User: The target is a Sel1 repeat family protein from unclassified Acidobacteriota.

Target sequence: MPAAEAPGQPSLSGNTSRQKTSLSAPQLWVLVQAGNSNAAAALAELYIKGDGVAQNCTQARLLLLVASEKGNAVAIKRLAELDKTGCPPN

Starting minibinder: DDEDQLKWFLRVLRILARYFKEEIKRIVKRGGNEGSREVIKELIKDFVEVAAQFIANAPPENQPKKRRALVEILKELIEFIKKQ

Computed backbone of the complex, before any changes:
Amino acid sequence: MPAAEAPGQPSLSGNTSRQKTSLSAPQLWVLVQAGNSNAAAALAELYIKGDGVAQNCTQARLLLLVASEKGNAVAIKRLAELDKTGCPPN
Amino acid sequence: DDEDQLKWFLRVLRILARYFKEEIKRIVKRGGNEGSREVIKELIKDFVEVAAQFIANAPPENQPKKRRALVEILKELIEFIKKQ
Repeated sequence: MPAAEAPGQPSLSGNTSRQKTSLSAPQLWVLVQAGNSNAAAALAELYIKGDGVAQNCTQARLLLLVASEKGNAVAIKRLAELDKTGCPPN
Repeated sequence: DDEDQLKWFLRVLRILARYFKEEIKRIVKRGGNEGSREVIKELIKDFVEVAAQFIANAPPENQPKKRRALVEILKELIEFIKKQ
């Protein structure tokens, strides 16, 4: 009867854990307070997806409106799309 | 600094208020019935909630001035609604 061999190997290898990650809602809010329209558009996407914040389509649309008023092309396009299709259901 | 943040916030409020005034004008033009008043109340709630999020996410020392600015713009919006 072969005894079960359980090769338990820790798979911890020395990886450099530095990765670029997208900004969180709190980080984006800091940039929005400073007038950054790219941050406003990015923050709106988090509210559309409910990523790190509860989904809030009204908040997202108004952030896009603010960014659009500064001439942000991504926000102008995204606002038009949102006005036509709305957010995904929550 | 504090004055630059307030100036930007005032611009944000003016952008939002302009948007909501245009929406209110459209609703009134379609018909001034009881349903229009309910929709306008919802729009005011939306305006206040979004502005409150901007304030809540500002440094605490800046929040009182921003709340006062919100009150002033809200008074202006309410006077606009009364004239419709």

Model: All structures and outcomes here are computed predictions, not measurements.

User: Binder Val50 touches the target's Gln59 and Leu62, while binder Asn57 meets its Trp29 and has a backbone hydrogen bond with its Gln33. Would a mutant with alanine in place of Val50 and histidine in place of Asn57 outcompete the start?

Model: Plausibly not; they look evenly matched. Alanine keeps target Leu62 and histidine keeps target Trp29, so the lost contacts seem dispensable here. The start remains the working design.

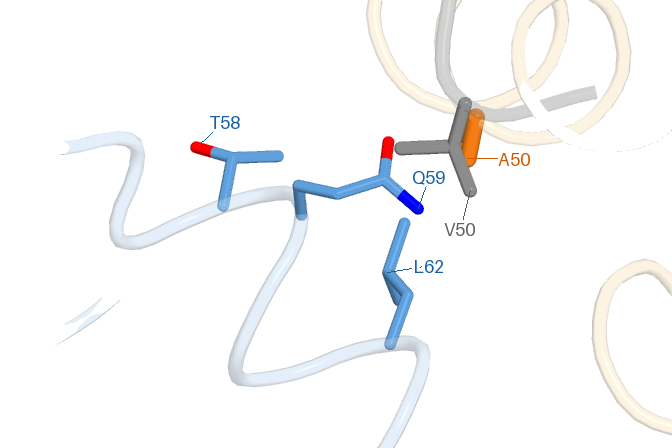
Alanine (orange) in place of Val50 (gray), with target Thr58, Gln59 and Leu62 (blue). Throughout, dashed lines are the polar contacts of just the one model drawn; the text counts only contacts that most of the models share.

User: Val12, in the binder's first helix, rests against target Val66. Would tyrosine in its place compromise the hold?

Model: Yes, the predicted hold is far weaker. Tyrosine still meets Val66, but contacts shift along the binder's second helix, suggesting that the large ring disturbs the fit.

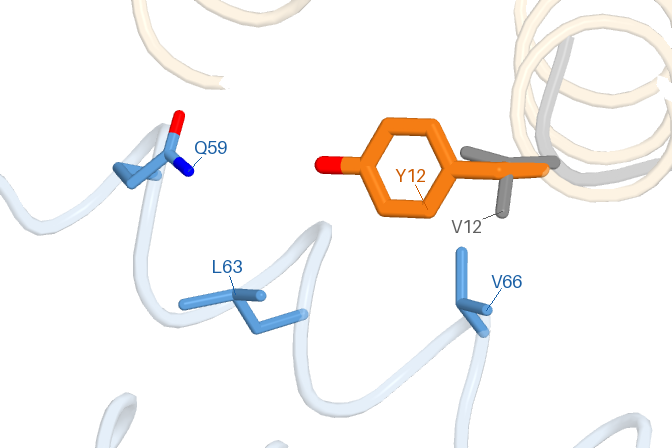
Tyrosine in place of Val12, with target Gln59, Leu63 and Val66.

User: Binder Arg11 grazes the target's Glu69, Ile15 touches its Leu65, Val66 and Glu69, and Tyr19 lies against its Arg61, Leu62 and Leu65, hydrogen bonding to Arg61. Does the binder attach better with histidine in place of Arg11, arginine in place of Ile15 and glutamine in place of Tyr19?

Model: No, it is predicted to attach far less well. Histidine hydrogen bonds to target Glu69 and arginine forms a salt bridge with it, but arginine misses target Val66 and glutamine hardly reaches the target. The polar gains apparently cannot replace the lost packing.

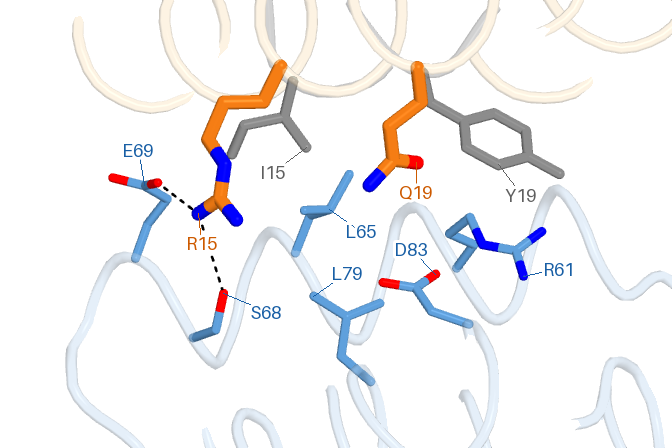
Arginine and glutamine in place of Ile15 and Tyr19, with target Arg61, Leu65 and Glu69 and the old binder overlaid on the new pose.

User: Is threonine in place of Val12, against target Val66, bad news for binding?

Model: Yes, predicted binding suffers. The contact remains, but binder Trp8 loses its hydrogen bond to the backbone of target Val32. Threonine is about valine's size, so its hydroxyl probably suits this nonpolar spot poorly.

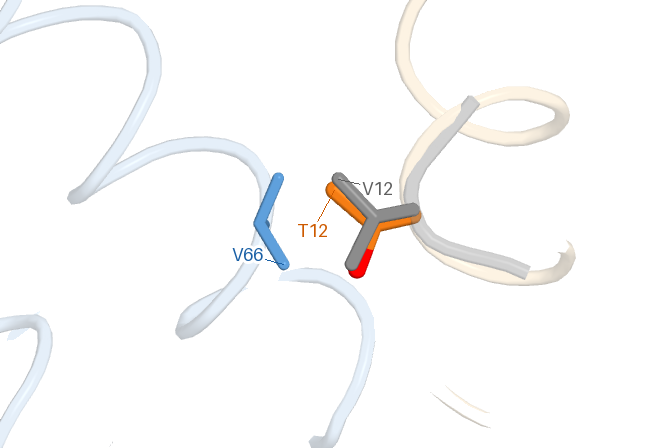
Threonine in place of Val12, with target Val66.

User: Would a mutant with isoleucine in place of Asn57, which meets target Trp29 and Gln33, outcompete the working design?

Model: No, it is expected to lose by a wide margin. Its placement on the target is too uncertain for contacts to explain why.

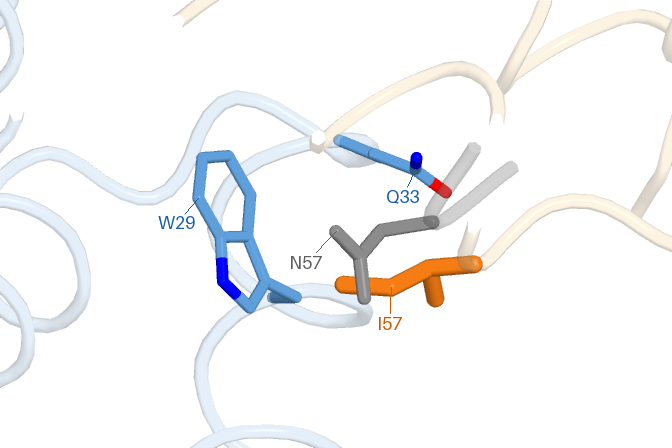
Isoleucine in place of Asn57, with target Trp29 and Gln33.

User: Phe54, in the binder's second helix, touches target Trp29, Val32 and Leu63, with a backbone hydrogen bond to Gln33. Would methionine in its place compromise the hold?

Model: Unlikely; the modelled hold stays about the same. Methionine lies against target Trp29, Val32 and Gln33, so a flexible hydrophobic chain seems able to stand in for the ring. The working design keeps phenylalanine.

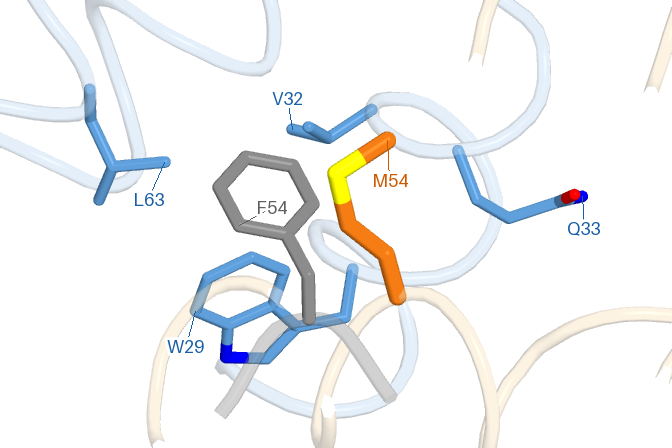
Methionine in place of Phe54, with target Trp29, Val32, Gln33 and Leu63.

User: Does the binder attach better with leucine in place of Ile15, which touches target Leu65, Val66 and Glu69?

Model: No, it is predicted to attach less well. Leucine reaches the same residues, so the difference may lie in how snugly its shape fits.

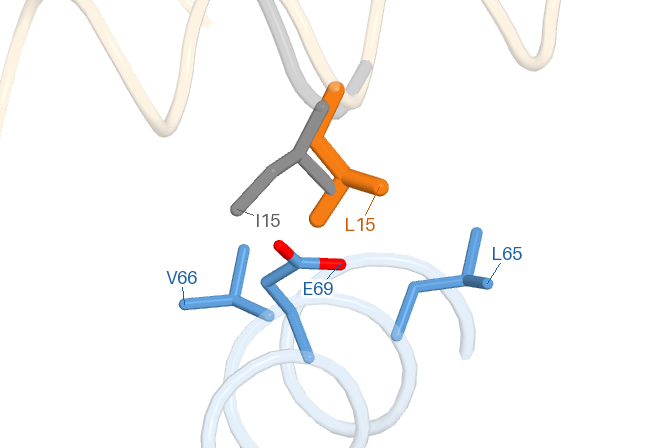
Leucine in place of Ile15, with target Leu65, Val66 and Glu69.

User: Is methionine in place of Ile15, on that same patch, bad news?

Model: Yes, computed binding suffers. The partners are unchanged and do not explain it. Since leucine also loses, isoleucine's branch near the backbone may matter.

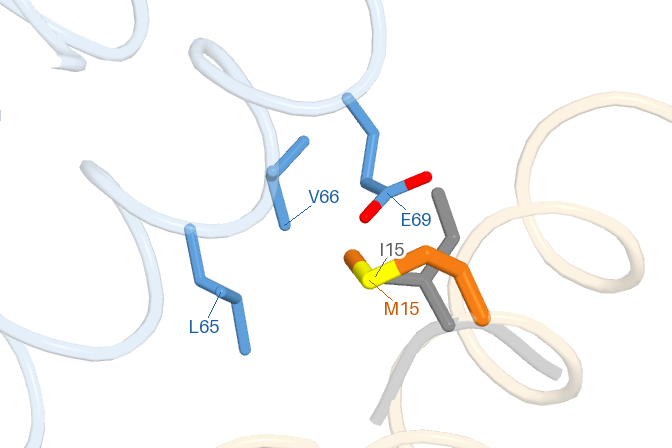
Methionine in place of Ile15, with target Leu65, Val66 and Glu69.

User: Take tyrosine in place of Val12, beside target Val66, and histidine in place of Asn57, beside target Trp29 and Gln33. Would that mutant outcompete the working design?

Model: No, it is predicted to lose heavily. Tyrosine keeps Val66 and histidine keeps Trp29, without the Gln33 bond. Tyrosine alone causes a large drop, making it the likely culprit.

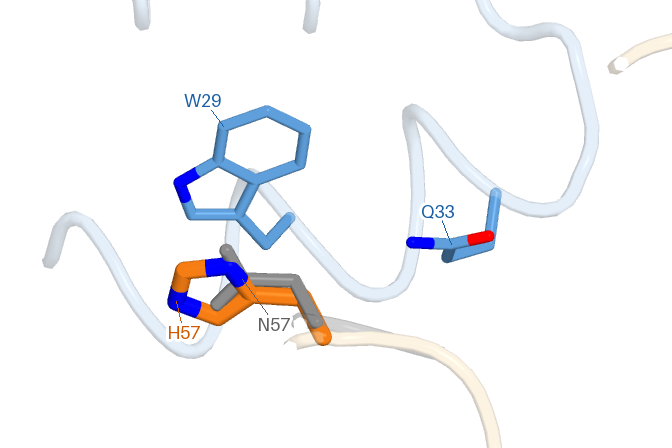
Histidine in place of Asn57, with target Trp29 and Gln33.

User: Binder Val12 and Leu16 touch target Val66 and Leu62, respectively. Would phenylalanine in place of Val12 and tyrosine in place of Leu16 compromise the hold?

Model: Yes, the expected hold is much weaker. No reliable bound arrangement emerges. Large rings on successive helical turns may crowd the interface, but there are no contacts to confirm it.

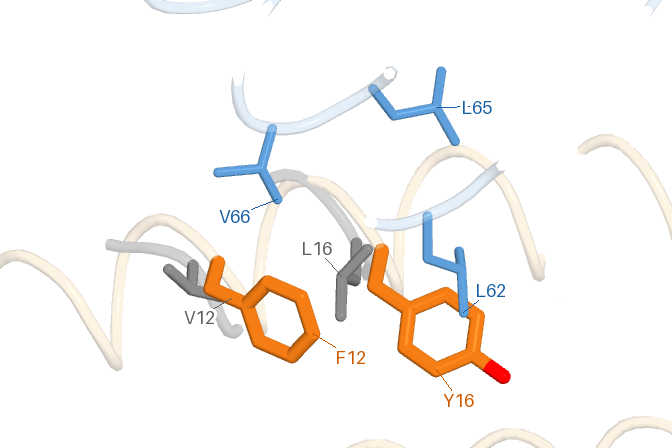
Phenylalanine and tyrosine in place of Val12 and Leu16, with target Leu62, Leu65 and Val66.

User: Binder Val12 meets the target's Val66, Tyr19 its Arg61, Leu62 and Leu65, and Phe54 its patch around Trp29. Is attachment better with tyrosine in place of both Val12 and Phe54, and tryptophan in place of Tyr19?

Model: No, predicted attachment is far poorer. Binder Tyr12 adds target Leu62, Trp19 keeps only target Arg61, and Tyr54 meets target Trp29 and Gln33 but misses Val32 and Leu63. Tyr12 could account for the drop, so the other mutations cannot be judged.

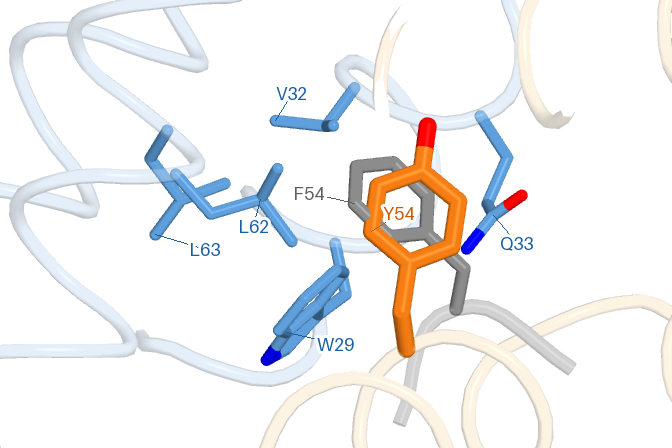
Tyrosine in place of Phe54, with target Trp29, Val32, Gln33 and Leu63.

User: Binder Arg18 forms a salt bridge with target Glu69, and Val50 touches target Gln59 and Leu62. Is isoleucine in place of Arg18, with alanine in place of Val50, bad news?

Model: Yes, modelled binding suffers greatly. Isoleucine makes no lasting contact, and alanine retains only Leu62. Since the alanine is tolerated in an earlier pairing, the missing salt bridge is the likelier cause, though it is not tested alone.

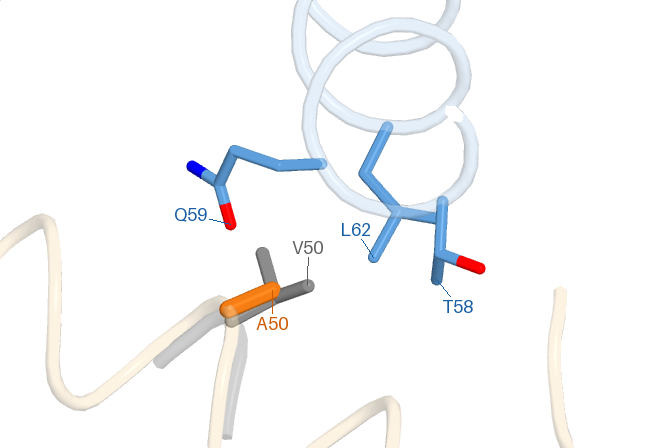
Alanine in place of Val50, with target Thr58, Gln59 and Leu62.

User: Binder Asp46 touches target Thr58, and Ala58, in a binder loop, brushes target Gln33. Would a mutant with leucine in place of Asp46 and proline in place of Ala58 outcompete the working design?

Model: No, it is expected to lose. Leucine keeps Thr58, proline has no stable contact, and binder Lys66 loses its hydrogen bond to Gln33. Either a stiffened loop or the removed charge could be responsible.

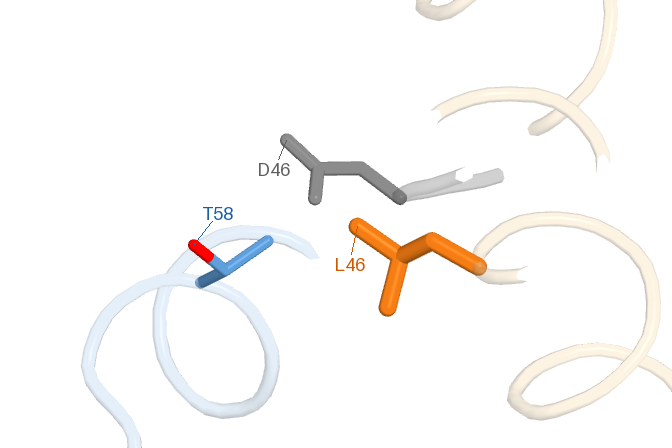
Leucine in place of Asp46, with target Thr58.

User: Binder Val50 touches target Gln59 and Leu62, Phe54 sits by target Trp29, and Val71, in the binder's third helix, has no regular partner. Would alanine in place of Val50, tyrosine in place of Phe54 and glutamate in place of Val71 compromise the hold?

Model: Unlikely; the hold is predicted to tighten, and this becomes the working design. Alanine keeps target Leu62, tyrosine preserves phenylalanine's contacts, and glutamate stays off the interface. Binder Leu16 gains target Val66, while Ile15 loses target Leu65. The helices may settle differently, but no single mutation can take the credit.

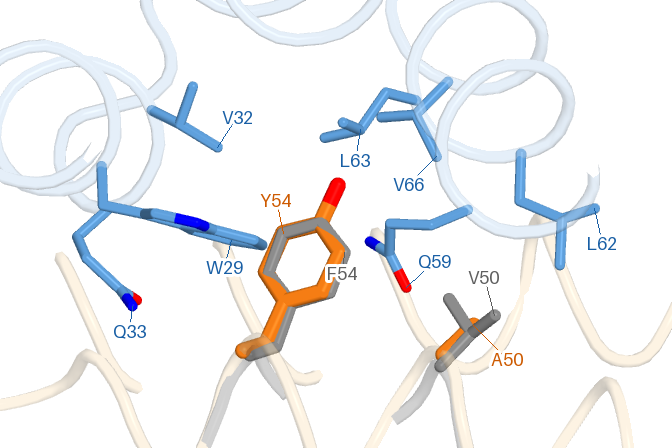
Tyrosine and alanine in place of Phe54 and Val50, with target Trp29, Val32, Gln33, Leu62 and Leu63.

User: Does this design attach better with glutamate in place of Asp46, beside target Thr58, and alanine in place of Ile73, which has no lasting target contact?

Model: Yes, it is predicted to attach better, and both mutations carry forward. Glutamate still touches Thr58, alanine stays off the interface, and binder Ile15 regains target Leu65. Longer reach or altered packing within the binder might help; the contacts do not settle which.

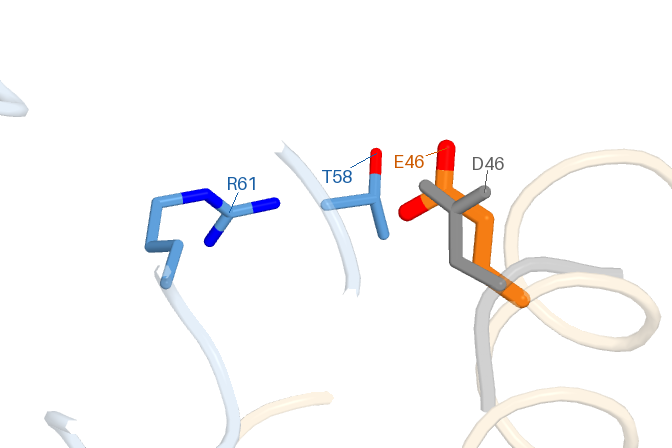
Glutamate in place of Asp46, with target Thr58 and Arg61.

User: Binder Ile15 touches the target's Leu65, Val66 and Glu69, Gln53 meets its Trp29 and Gln59, and Lys66 hydrogen bonds to its Gln33. Is phenylalanine in place of Ile15, with histidine in place of Gln53 and glutamine in place of Lys66, bad news?

Model: Yes, predicted binding falls sharply. Phenylalanine misses target Val66, histidine trades target Trp29 for a hydrogen bond to target Tyr47, and glutamine only skims Gln33. The loss fits the sensitivity of binder position 15, though each mutation may contribute.

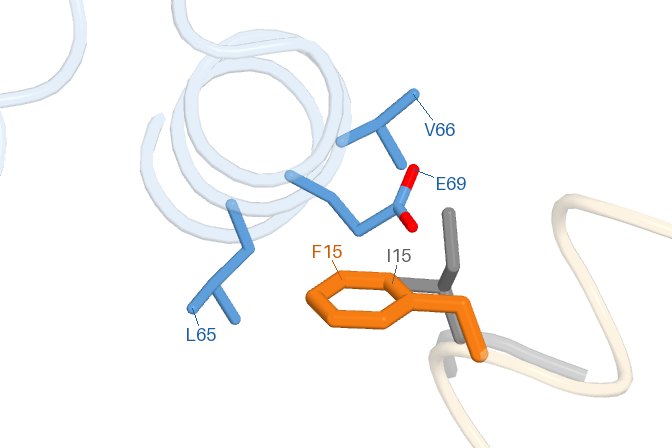
Phenylalanine in place of Ile15, with target Leu65, Val66 and Glu69.

User: Would a mutant with methionine in place of Leu16, now touching target Leu62 and Val66, outcompete the working design?

Model: Yes, it is expected to, and it becomes the working design. Methionine keeps only Leu62. Binder Gln53 gains a hydrogen bond to target Trp29, while binder Trp8 and Tyr19 lose theirs. The flexible chain may let the helices seat better, though these mixed changes give no clear explanation.

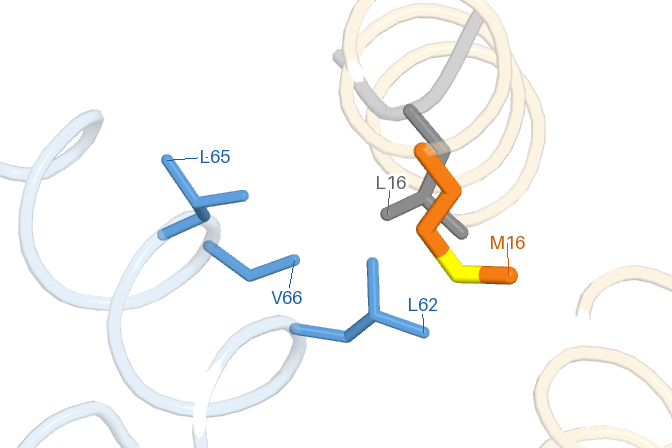
Methionine in place of Leu16, with target Leu62, Leu65 and Val66.

User: In this design, would tyrosine in place of Val12, still against target Val66, compromise the hold?

Model: Yes, the computed hold weakens. Tyrosine touches target Leu62 and Val66 and hydrogen bonds to target Gln59, but binder Phe20 and Glu46 lose contacts, and Gln53 loses its bond to target Trp29. The ring seems to gain partners at the expense of the wider fit.

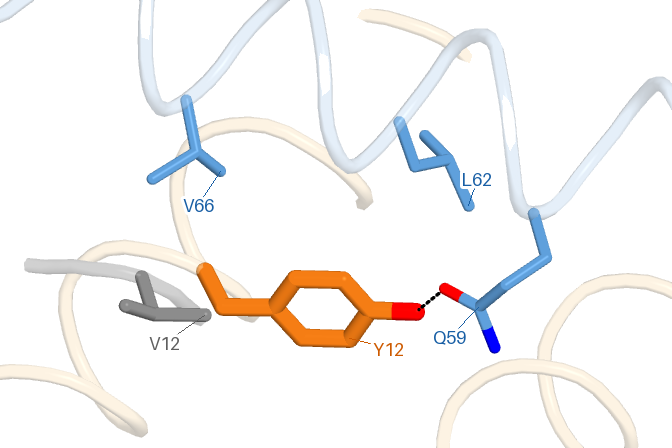
Tyrosine in place of Val12, with target Gln59, Leu62 and Val66.

User: Which design is best overall?

Model: The working design carrying Met16, Glu46, Ala50, Tyr54, Glu71 and Ala73. It is predicted to bind far better than the start, with a confidently modelled interface.

Final sequence: DDEDQLKWFLRVLRIMARYFKEEIKRIVKRGGNEGSREVIKELIKEFVEAAAQYIANAPPENQPKKRRALEEALKELIEFIKKQ

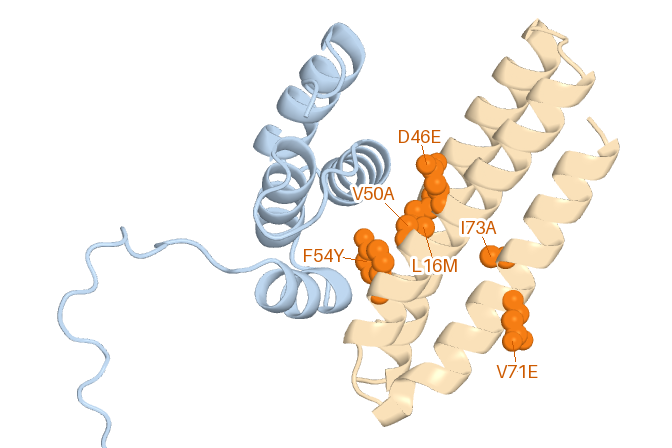
The final complex, with the target pale blue, the binder pale orange and side chains that differ from the start as orange spheres.

User: What does this target want from a binder?

Model: The predictions favor a first helix fitted closely to the target's hydrophobic Leu62, Leu65 and Val66. On the binder, that means small, nonpolar Val12, branched Ile15 and flexible Met16, flanked by aromatic Trp8, Tyr19 and Phe20. Positively charged Arg11 and Arg18 pair with target Glu69.

On the second helix, they favor a large, mostly hydrophobic residue such as Tyr54 against target Trp29, Val32 and Gln33, with the binder's polar Gln53 and Asn57 alongside and Glu46 by target Thr58. The gains involving binder positions 46, 50, 54, 71 and 73 are supported only in combination.

They disfavor tyrosine or threonine at binder position 12, replacing Ile15 even conservatively, isoleucine at 57 and probably removing the Arg18 salt bridge. Preserving the snug hydrophobic fit appears to matter more than adding polar contacts.